Researcher: The target is the ChsH2 C-terminal OB-fold domain-containing protein from Actinomycetes: MTTTTECTDWLLDPGLVPDVAADPLAPLYEASARGELALPFCARCGIPLDLEQYVCDGCGSSESDWRVVEPTGVVHSATTMHRFEPGLVRTAEPYAILDVELFAGHRLIMTTLHPTARPPRIGDTVDVAFRQLGGVWIPAACITETYSNTTSSAEPTARTTAPIETEAHS

The starting minibinder is: GEYYEVTEWLMVFEDILSSSEAREIVRRVILLFQPRSLLIDFEITIEEYEDKIIARVKARRKRSNQ

A model of the two together, with the target as the first chain:
């Protein structure tokens, strides 16, 4: 299942758009344009490869095989970026960057599809969605299950939920 | 290439990661979130605290032509 978004990202400026023709991640971006998440596996032994991994740790092959995978995982780590850089990011406020561990075994670093009312946390469920940046479709994290911070919703009027008195924020 | 720019920022980790894992994530973020063909070098300094890890990044890159 894919989502269609507008051509402008809420956080990233088009100055960060990859040059798809020259980027070794071109298969990732090409599949994103079809609403699919494609990630590399070793063509010889079939283990998952990191996006920037040139040589398979298992067998030494330099050939990769890009396959469509289930676009679902969990937040492995969330970091708060304190960076203001006109022309690259659209905000002076801190923002989250997520390292998501996908069911297929890959780790994929993404920003979120939409602003979040609270920082994402380890264990939050993520679906990978896609949005355009400078005309190129790029993966983005969509938090679909927030297990520890669904009480009284962060900023908008709360839905019917049980009150929770303890939460962590940073 | 006589012009370059220096950018500096912080990344704050409040989850329970080792400093080596945090450094690995920071490296991947640096490589993904800037114009990669312009990157000259970068330096990562890790500071551990009781409840967080702070990474300070200093990166140099060539100025893009316009």
């Amino acid at each position: 299942m894919t989502t269609t978004t507008e051509c402008t990202d809420w956080l990233l400026d088009p100055g960060l758009v990859p040059d798809v023709a020259a980027d070794p991640l071109a298969p990732l971006y090409e599949a994103s344009a079809r609403g699919e998440l494609a990630l590399p596996f070793c063509a010889r032994c079939g283990i998952p490869l990191d996006l920037e991994q040139y040589v398979c740790d298992g067998c030494g092959s330099s050939e990769s095989d890009w396959r469509v995978v289930e676009p679902t995982g969990v937040v492995h780590s969330a970091t708060t970026m304190h960076r203001f850089e006109p022309g690259l990011v659209r905000t002076a406020e801190p923002y989250a960057i997520l390292d998501v561990e996908l069911f297929a075994g890959h780790r994929l670093i993404m920003t979120t599809l939409h602003p979040t009312a609270r920082p994402p946390r380890i264990g939050d469920t993520v679906d990978v969605a896609f949005r355009q940046l400078g005309g190129v479709w790029i993966p983005a994290a969509c938090i679909t299950e927030t297990y520890s911070n669904t009480t009284s919703s962060a900023e908008p009027t709360a839905r019917t939920t049980a009150p929770i008195e303890t939460e962590a924020h940073s | 290439g006589e012009y370059y720019e220096v950018t500096e920022w912080l990344m704050v980790f409040e989850d329970i990661l080792s400093s080596s894992e945090a450094r690995e994530i920071v490296r991947r973020v640096i490589l993904l979130f800037q114009p990669r063909s312009l990157l000259i070098d970068f330096e990562i300094t890790i500071e551990e605290y009781e409840d967080k890890i702070i990474a300070r990044v200093k990166a140099r890159r060539k100025r893009s032509n316009q």

Modeller: All structures and binding changes here are computed predictions, not measurements.

Researcher: The first candidate combines D15I and R61E. Binder Asp15 hydrogen-bonds to target Ser77 and the Ala78 backbone and touches Ile122, while binder Arg61 forms a salt bridge with target Glu85. What happens?

Modeller: The pair is computed to be strongly unfavorable, and no reliable pose emerges. Isoleucine cannot make those hydrogen bonds, and glutamate may repel Glu85; either could be responsible.

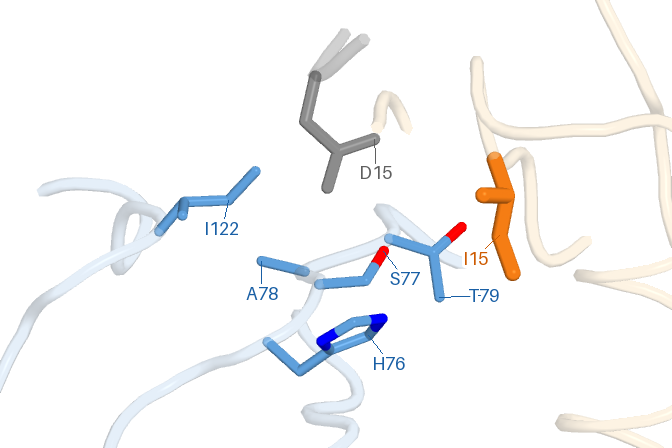
D15I on the earlier pose near target Ser77, Ala78 and Ile122, with the old side chain gray, the new orange and the target blue. The close-ups each come from a single predicted structure, whose polar contacts are dashed; the text counts only contacts that most of the models share.

Researcher: What about F13I with L17I? The binder's strand residue Phe13 rests on target Thr79, and its loop residue Leu17 grazes target Ser77.

Modeller: This is computed to be very unfavorable, leaving the binder's placement uncertain. Losing the ring against Thr79 may matter, but neither swap is isolated.

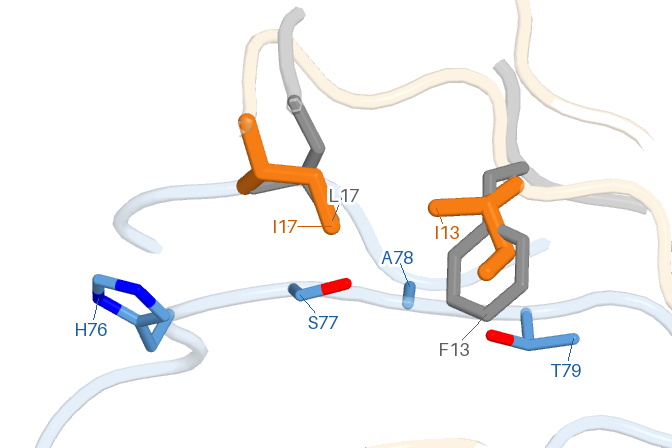
F13I and L17I near target Ser77 and Thr79.

Researcher: And W9Q, where the first strand's tryptophan lies against target Met81 and Arg83?

Modeller: Glutamine is computed to be highly unfavorable. No dependable pose results, perhaps because a smaller polar group cannot replace the broad ring.

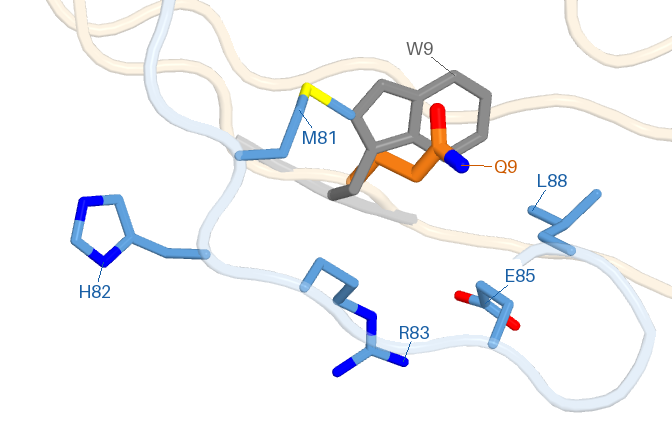
W9Q beside target Met81 and Arg83.

Researcher: I25V shortens a helix residue that lightly brushes target Ser77, Asp99, Arg107 and Ile109. How does it fare?

Modeller: It is computed to be favorable and becomes the running best. Val25 meets target Asp99, and the binder shifts: its Leu10 gains contact with target His82, its Phe33 replaces its Pro35 against target Leu88, and its Asp15 trades target Ser77 for the Ile122 backbone. Less bulk may let the helix settle better.

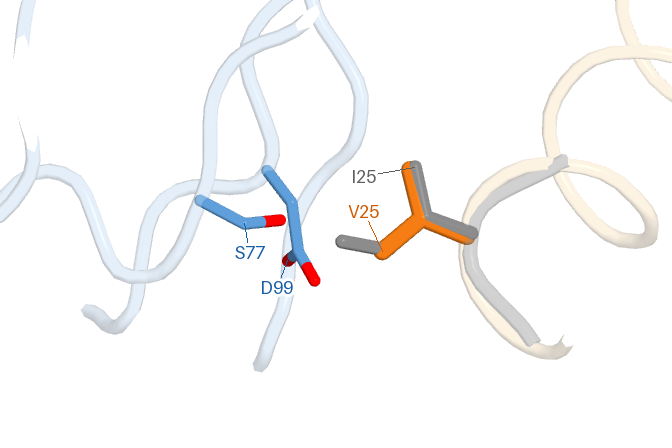
I25V near target Ser77 and Asp99, with the old binder laid onto the new pose.

Researcher: Keeping Val25, what do D15E and I40P do? Binder Asp15 holds target Ile122, while Ile40, in the binder's second strand, has no lasting target contact.

Modeller: Together they are computed to be unfavorable. Glutamate keeps the Ile122 contacts in a shifted pose, so those offer no explanation. Proline might disturb the strand.

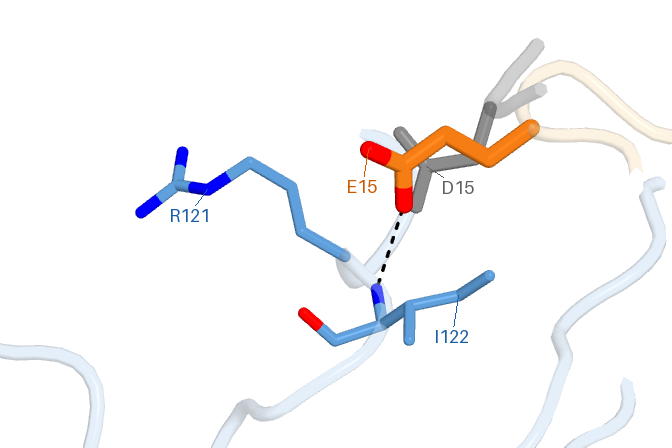
D15E beside target Arg121 and Ile122.

Researcher: What about W9F? Binder Trp9 now leans on target Arg83.

Modeller: That swap is computed to be strongly unfavorable. Phenylalanine touches target Met81 and Arg83, but the binder moves and its Phe33 leaves target Leu88. Together with W9Q, this suggests tryptophan's size matters.

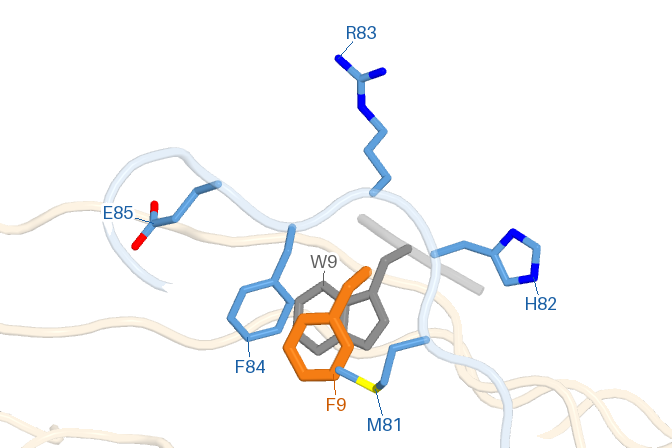
W9F near target Met81 and Arg83.

Researcher: Next come R28E and E50D. The binder's helical Arg28 pairs with target Asp50, near Arg107 and against Ile109; the binder's loop residue Glu50 has no stable target partner.

Modeller: The combination is computed to be very unfavorable. Binder Glu28 still touches Ile109, but the salt bridge is gone. Charge reversal is the likelier cause, though it is not tested alone.

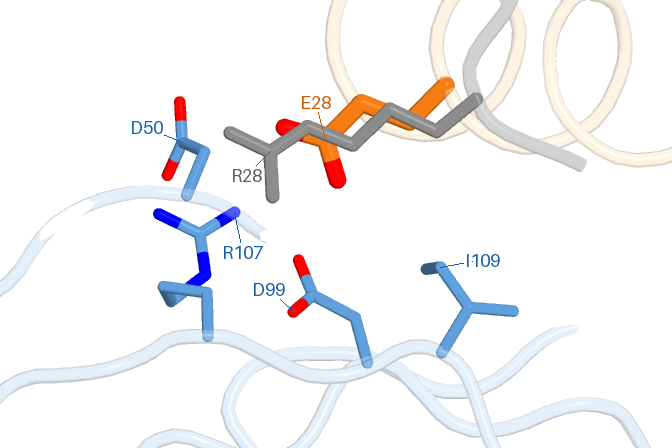
R28E among target Asp50, Arg107 and Ile109.

Researcher: And R36L in a loop, with I46N in the second strand? Neither old residue consistently touches the target in the running best.

Modeller: This candidate is computed to be highly unfavorable. The pose shifts and neither replacement engages the target, so the contacts leave the cause unclear.

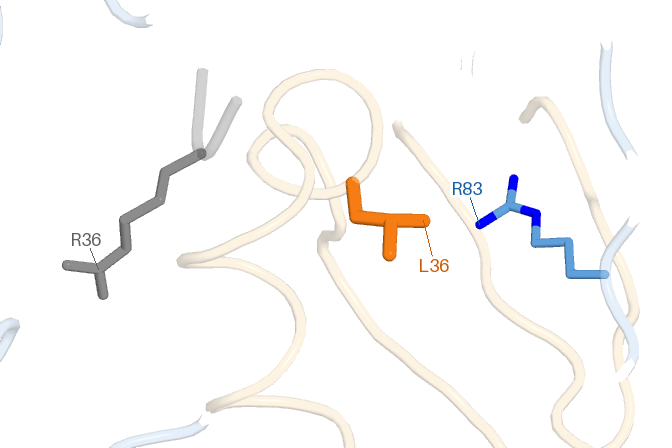
R36L near target Arg83, with the old binder laid onto the new pose.

Researcher: I16K puts a charge on a loop residue that skims target Ile122. What follows?

Modeller: Lysine is computed to be unfavorable. It finds no steady partner, and binder Pro35 takes over from Phe33 against target Leu88. Isoleucine may help position the loop.

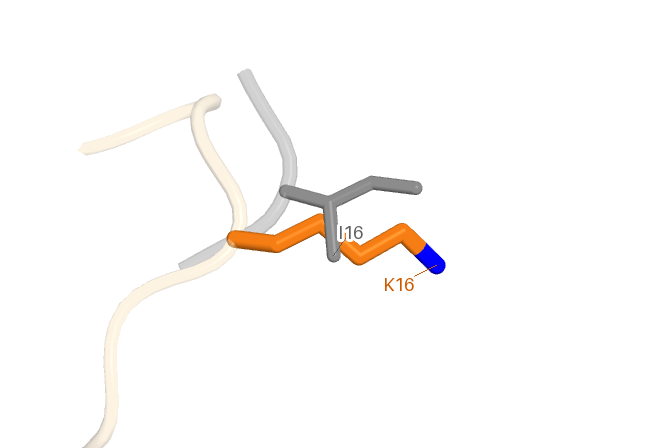
I16K, with no target residue close enough to draw.

Researcher: What of L10P? Binder Leu10 touches target His82, and their backbones share a hydrogen bond.

Modeller: Proline is computed to be strongly unfavorable, with no trustworthy pose. It lacks an amide hydrogen and restricts the backbone, which probably disrupts that pairing.

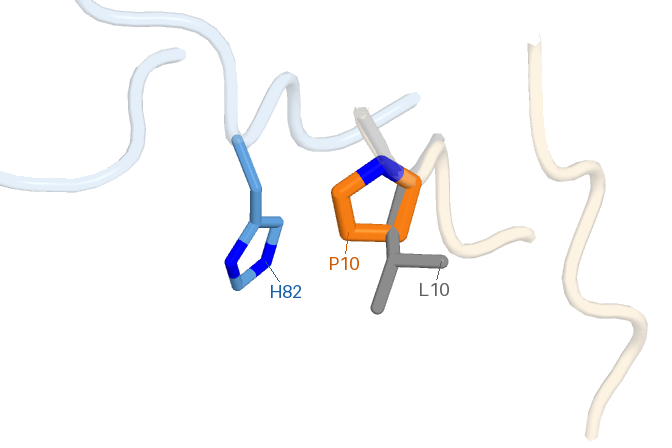
L10P on the earlier pose beside target His82.

Researcher: How about L32R with R36K? The binder's helical Leu32 rests against target Ile109, while its Arg36 has no persistent target contact.

Modeller: These swaps are computed to be favorable and join I25V in the running best. The pose shifts, binder Arg32 keeps the Ile109 contact, and binder Lys36 touches target Leu16 and hydrogen-bonds to the Val17 backbone. That new attachment may help, though neither swap can take sole credit.

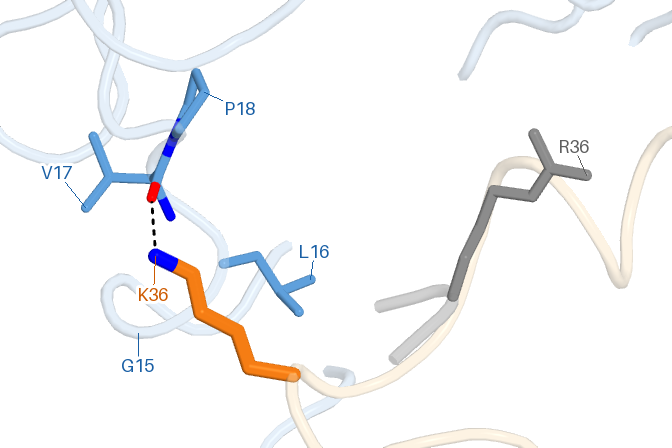
R36K near target Leu16 and Val17, with the old binder laid onto the new pose.

Researcher: From there, what about T7V and F33L? The binder's strand residue Thr7 hydrogen-bonds to target Glu85. Its loop residue Phe33 nestles among target Leu12, Met81, Leu88, Tyr95 and Ile97.

Modeller: They are computed to be very unfavorable. Valine loses the hydrogen bond, and leucine retains only Leu88 and a backbone bond to target Arg83. An underfilled hydrophobic pocket plausibly contributes.

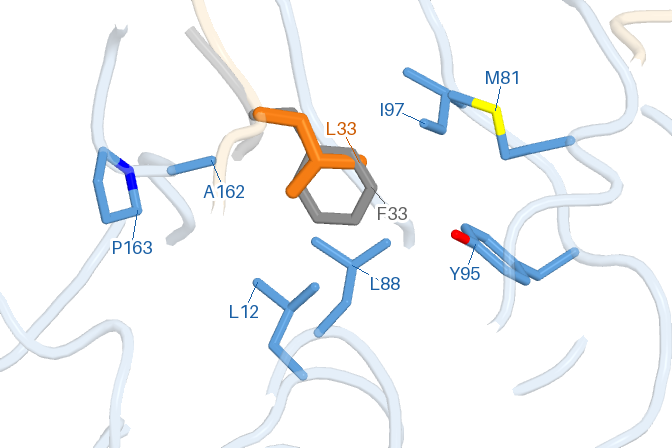
F33L among target Leu12, Met81, Leu88, Tyr95 and Ile97.

Researcher: And E14V with I16L? In the binder's loop, the glutamate just reaches target Pro119, and the isoleucine brushes target Ser77 and Ile122.

Modeller: This pair is computed to be highly unfavorable, and the binder cannot be placed reliably. Such faint contacts do not explain it, though loop shape might.

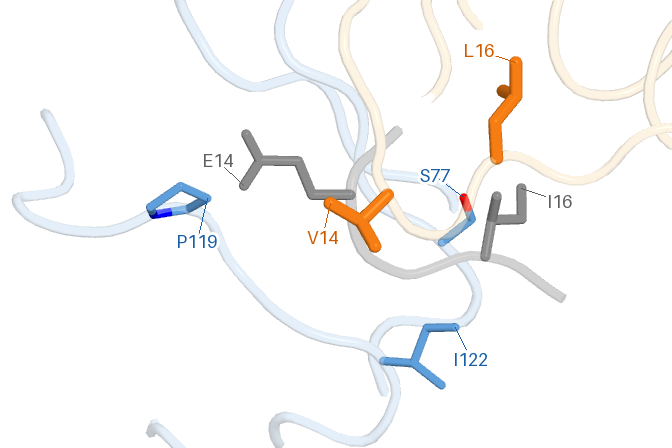
E14V and I16L on the earlier pose near target Ser77, Pro119 and Ile122.

Researcher: T7K and F33M replace the threonine bonded to target Glu85 and the ring in the hydrophobic pocket. What is the result?

Modeller: The candidate is computed to be strongly unfavorable. Lysine touches Glu85 without a hydrogen bond, methionine packs only against target Ile97, and binder Lys36 loses its attachment. Both candidates altering these positions suggest that the ring, the hydroxyl or both matter.

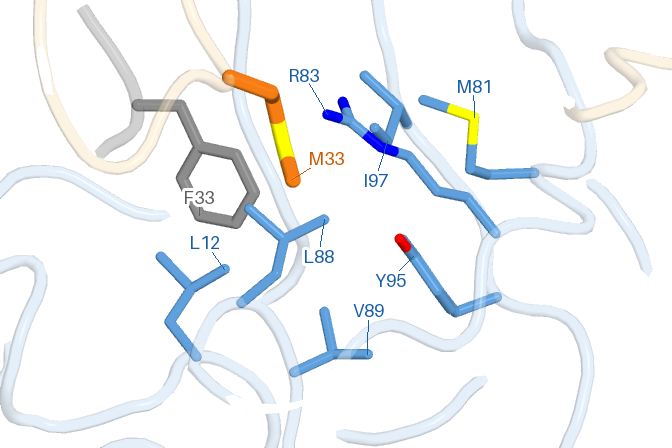
F33M among target Met81, Leu88, Tyr95 and Ile97.

Researcher: What does V12E do? Binder Val12 hydrogen-bonds through its backbone to target Thr79 and Thr80.

Modeller: Glutamate here is computed to be very unfavorable. It keeps those bonds and adds one to target His82, but the binder shifts, losing its Thr7 hydrogen bond and the contacts of its Val29 and Arg32 with target Ile109. Accommodating the charge may cost more than it gains.

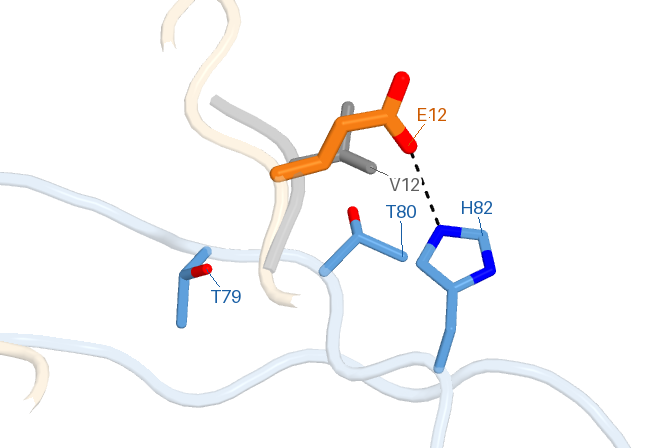
V12E beside target Thr79, Thr80 and His82.

Researcher: And D15E with E21Y? Binder Asp15 holds target Ile122, and the binder's helical Glu21 hydrogen-bonds to target His76.

Modeller: Jointly they are computed to be highly unfavorable. The new glutamate adds a salt bridge to target Arg121, and tyrosine bonds to target Ser77 and Asp99. However, binder Arg32 and Phe33 lose target Ile109 and Met81, respectively. The larger side chains may displace the helix.

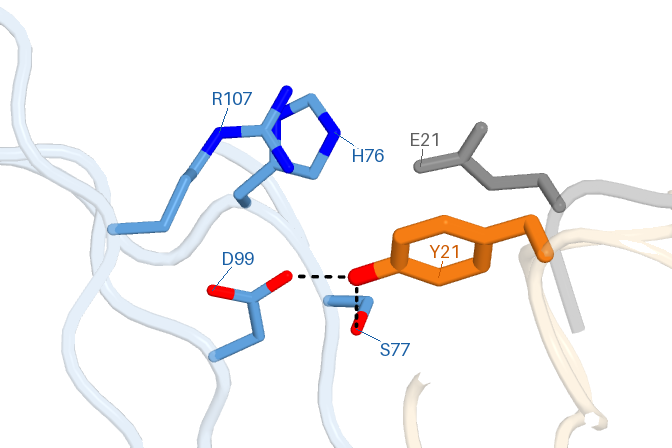
E21Y near target His76, Ser77 and Asp99.

Researcher: What about V12L, at the valine whose backbone bonds to target Thr79 and Thr80?

Modeller: It is computed to be roughly neutral, so the running best keeps valine. Leucine preserves the bonds and adds packing against Thr80. This position seems to tolerate extra hydrophobic bulk better than negative charge.

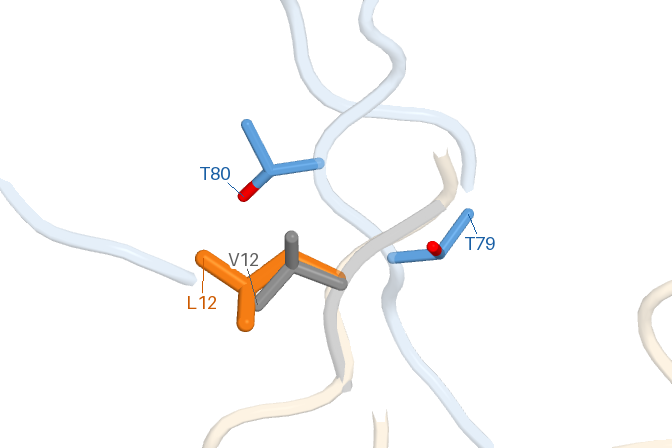
V12L beside target Thr79 and Thr80, with the old binder laid onto the new pose.

Researcher: And M11F, where the first strand's methionine lies across target Thr79 and Met81?

Modeller: Phenylalanine is computed to be strongly unfavorable. It touches the same residues, but the binder shifts and its Phe33 loses target Met81 and the bond to target Arg83. A rigid ring may fit less well than flexible methionine.

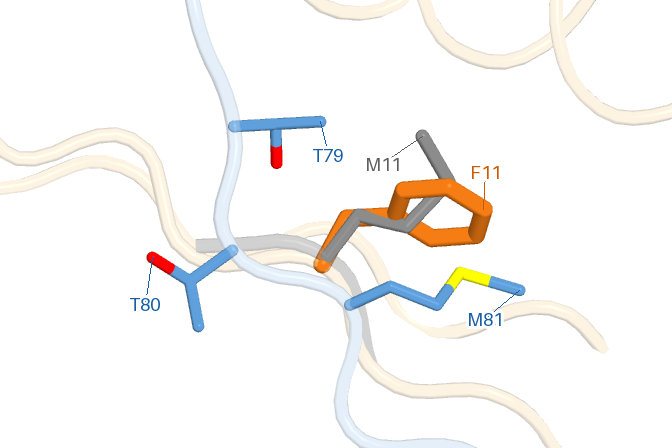
M11F against target Thr79 and Met81.

Researcher: Which design is best overall?

Modeller: The one carrying I25V, L32R and R36K, which is computed to be far more favorable than the start: GEYYEVTEWLMVFEDILSSSEAREVVRRVILRFQPKSLLIDFEITIEEYEDKIIARVKARRKRSNQ

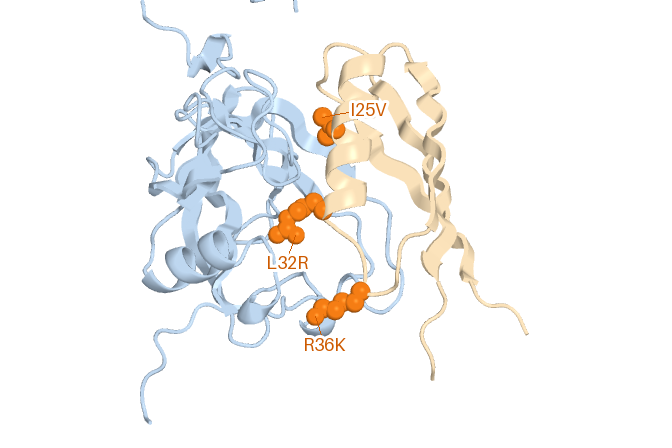
The final complex, with the target pale blue, the binder pale orange, and the I25V, L32R and R36K side chains as orange spheres.

Researcher: What does this target want from a binder?

Modeller: The predictions favor a binder strand whose positions 10 and 12 pair with the backbone of target His82 and Thr80, with tryptophan at 9, flexible methionine at 11 and valine or leucine at 12. In the binder's helix, they prefer compact Val25.

Evidence from paired swaps is less certain. It supports binder Phe33 in the hydrophobic pocket, Thr7's hydroxyl at target Glu85, positive Arg28 opposite target Asp50, and binder Arg32 together with Lys36.

The predictions argue against proline in the pairing strand, glutamate at 12, lysine at 16, and new polar bonds that come at the expense of packing against target Met81 and Ile109.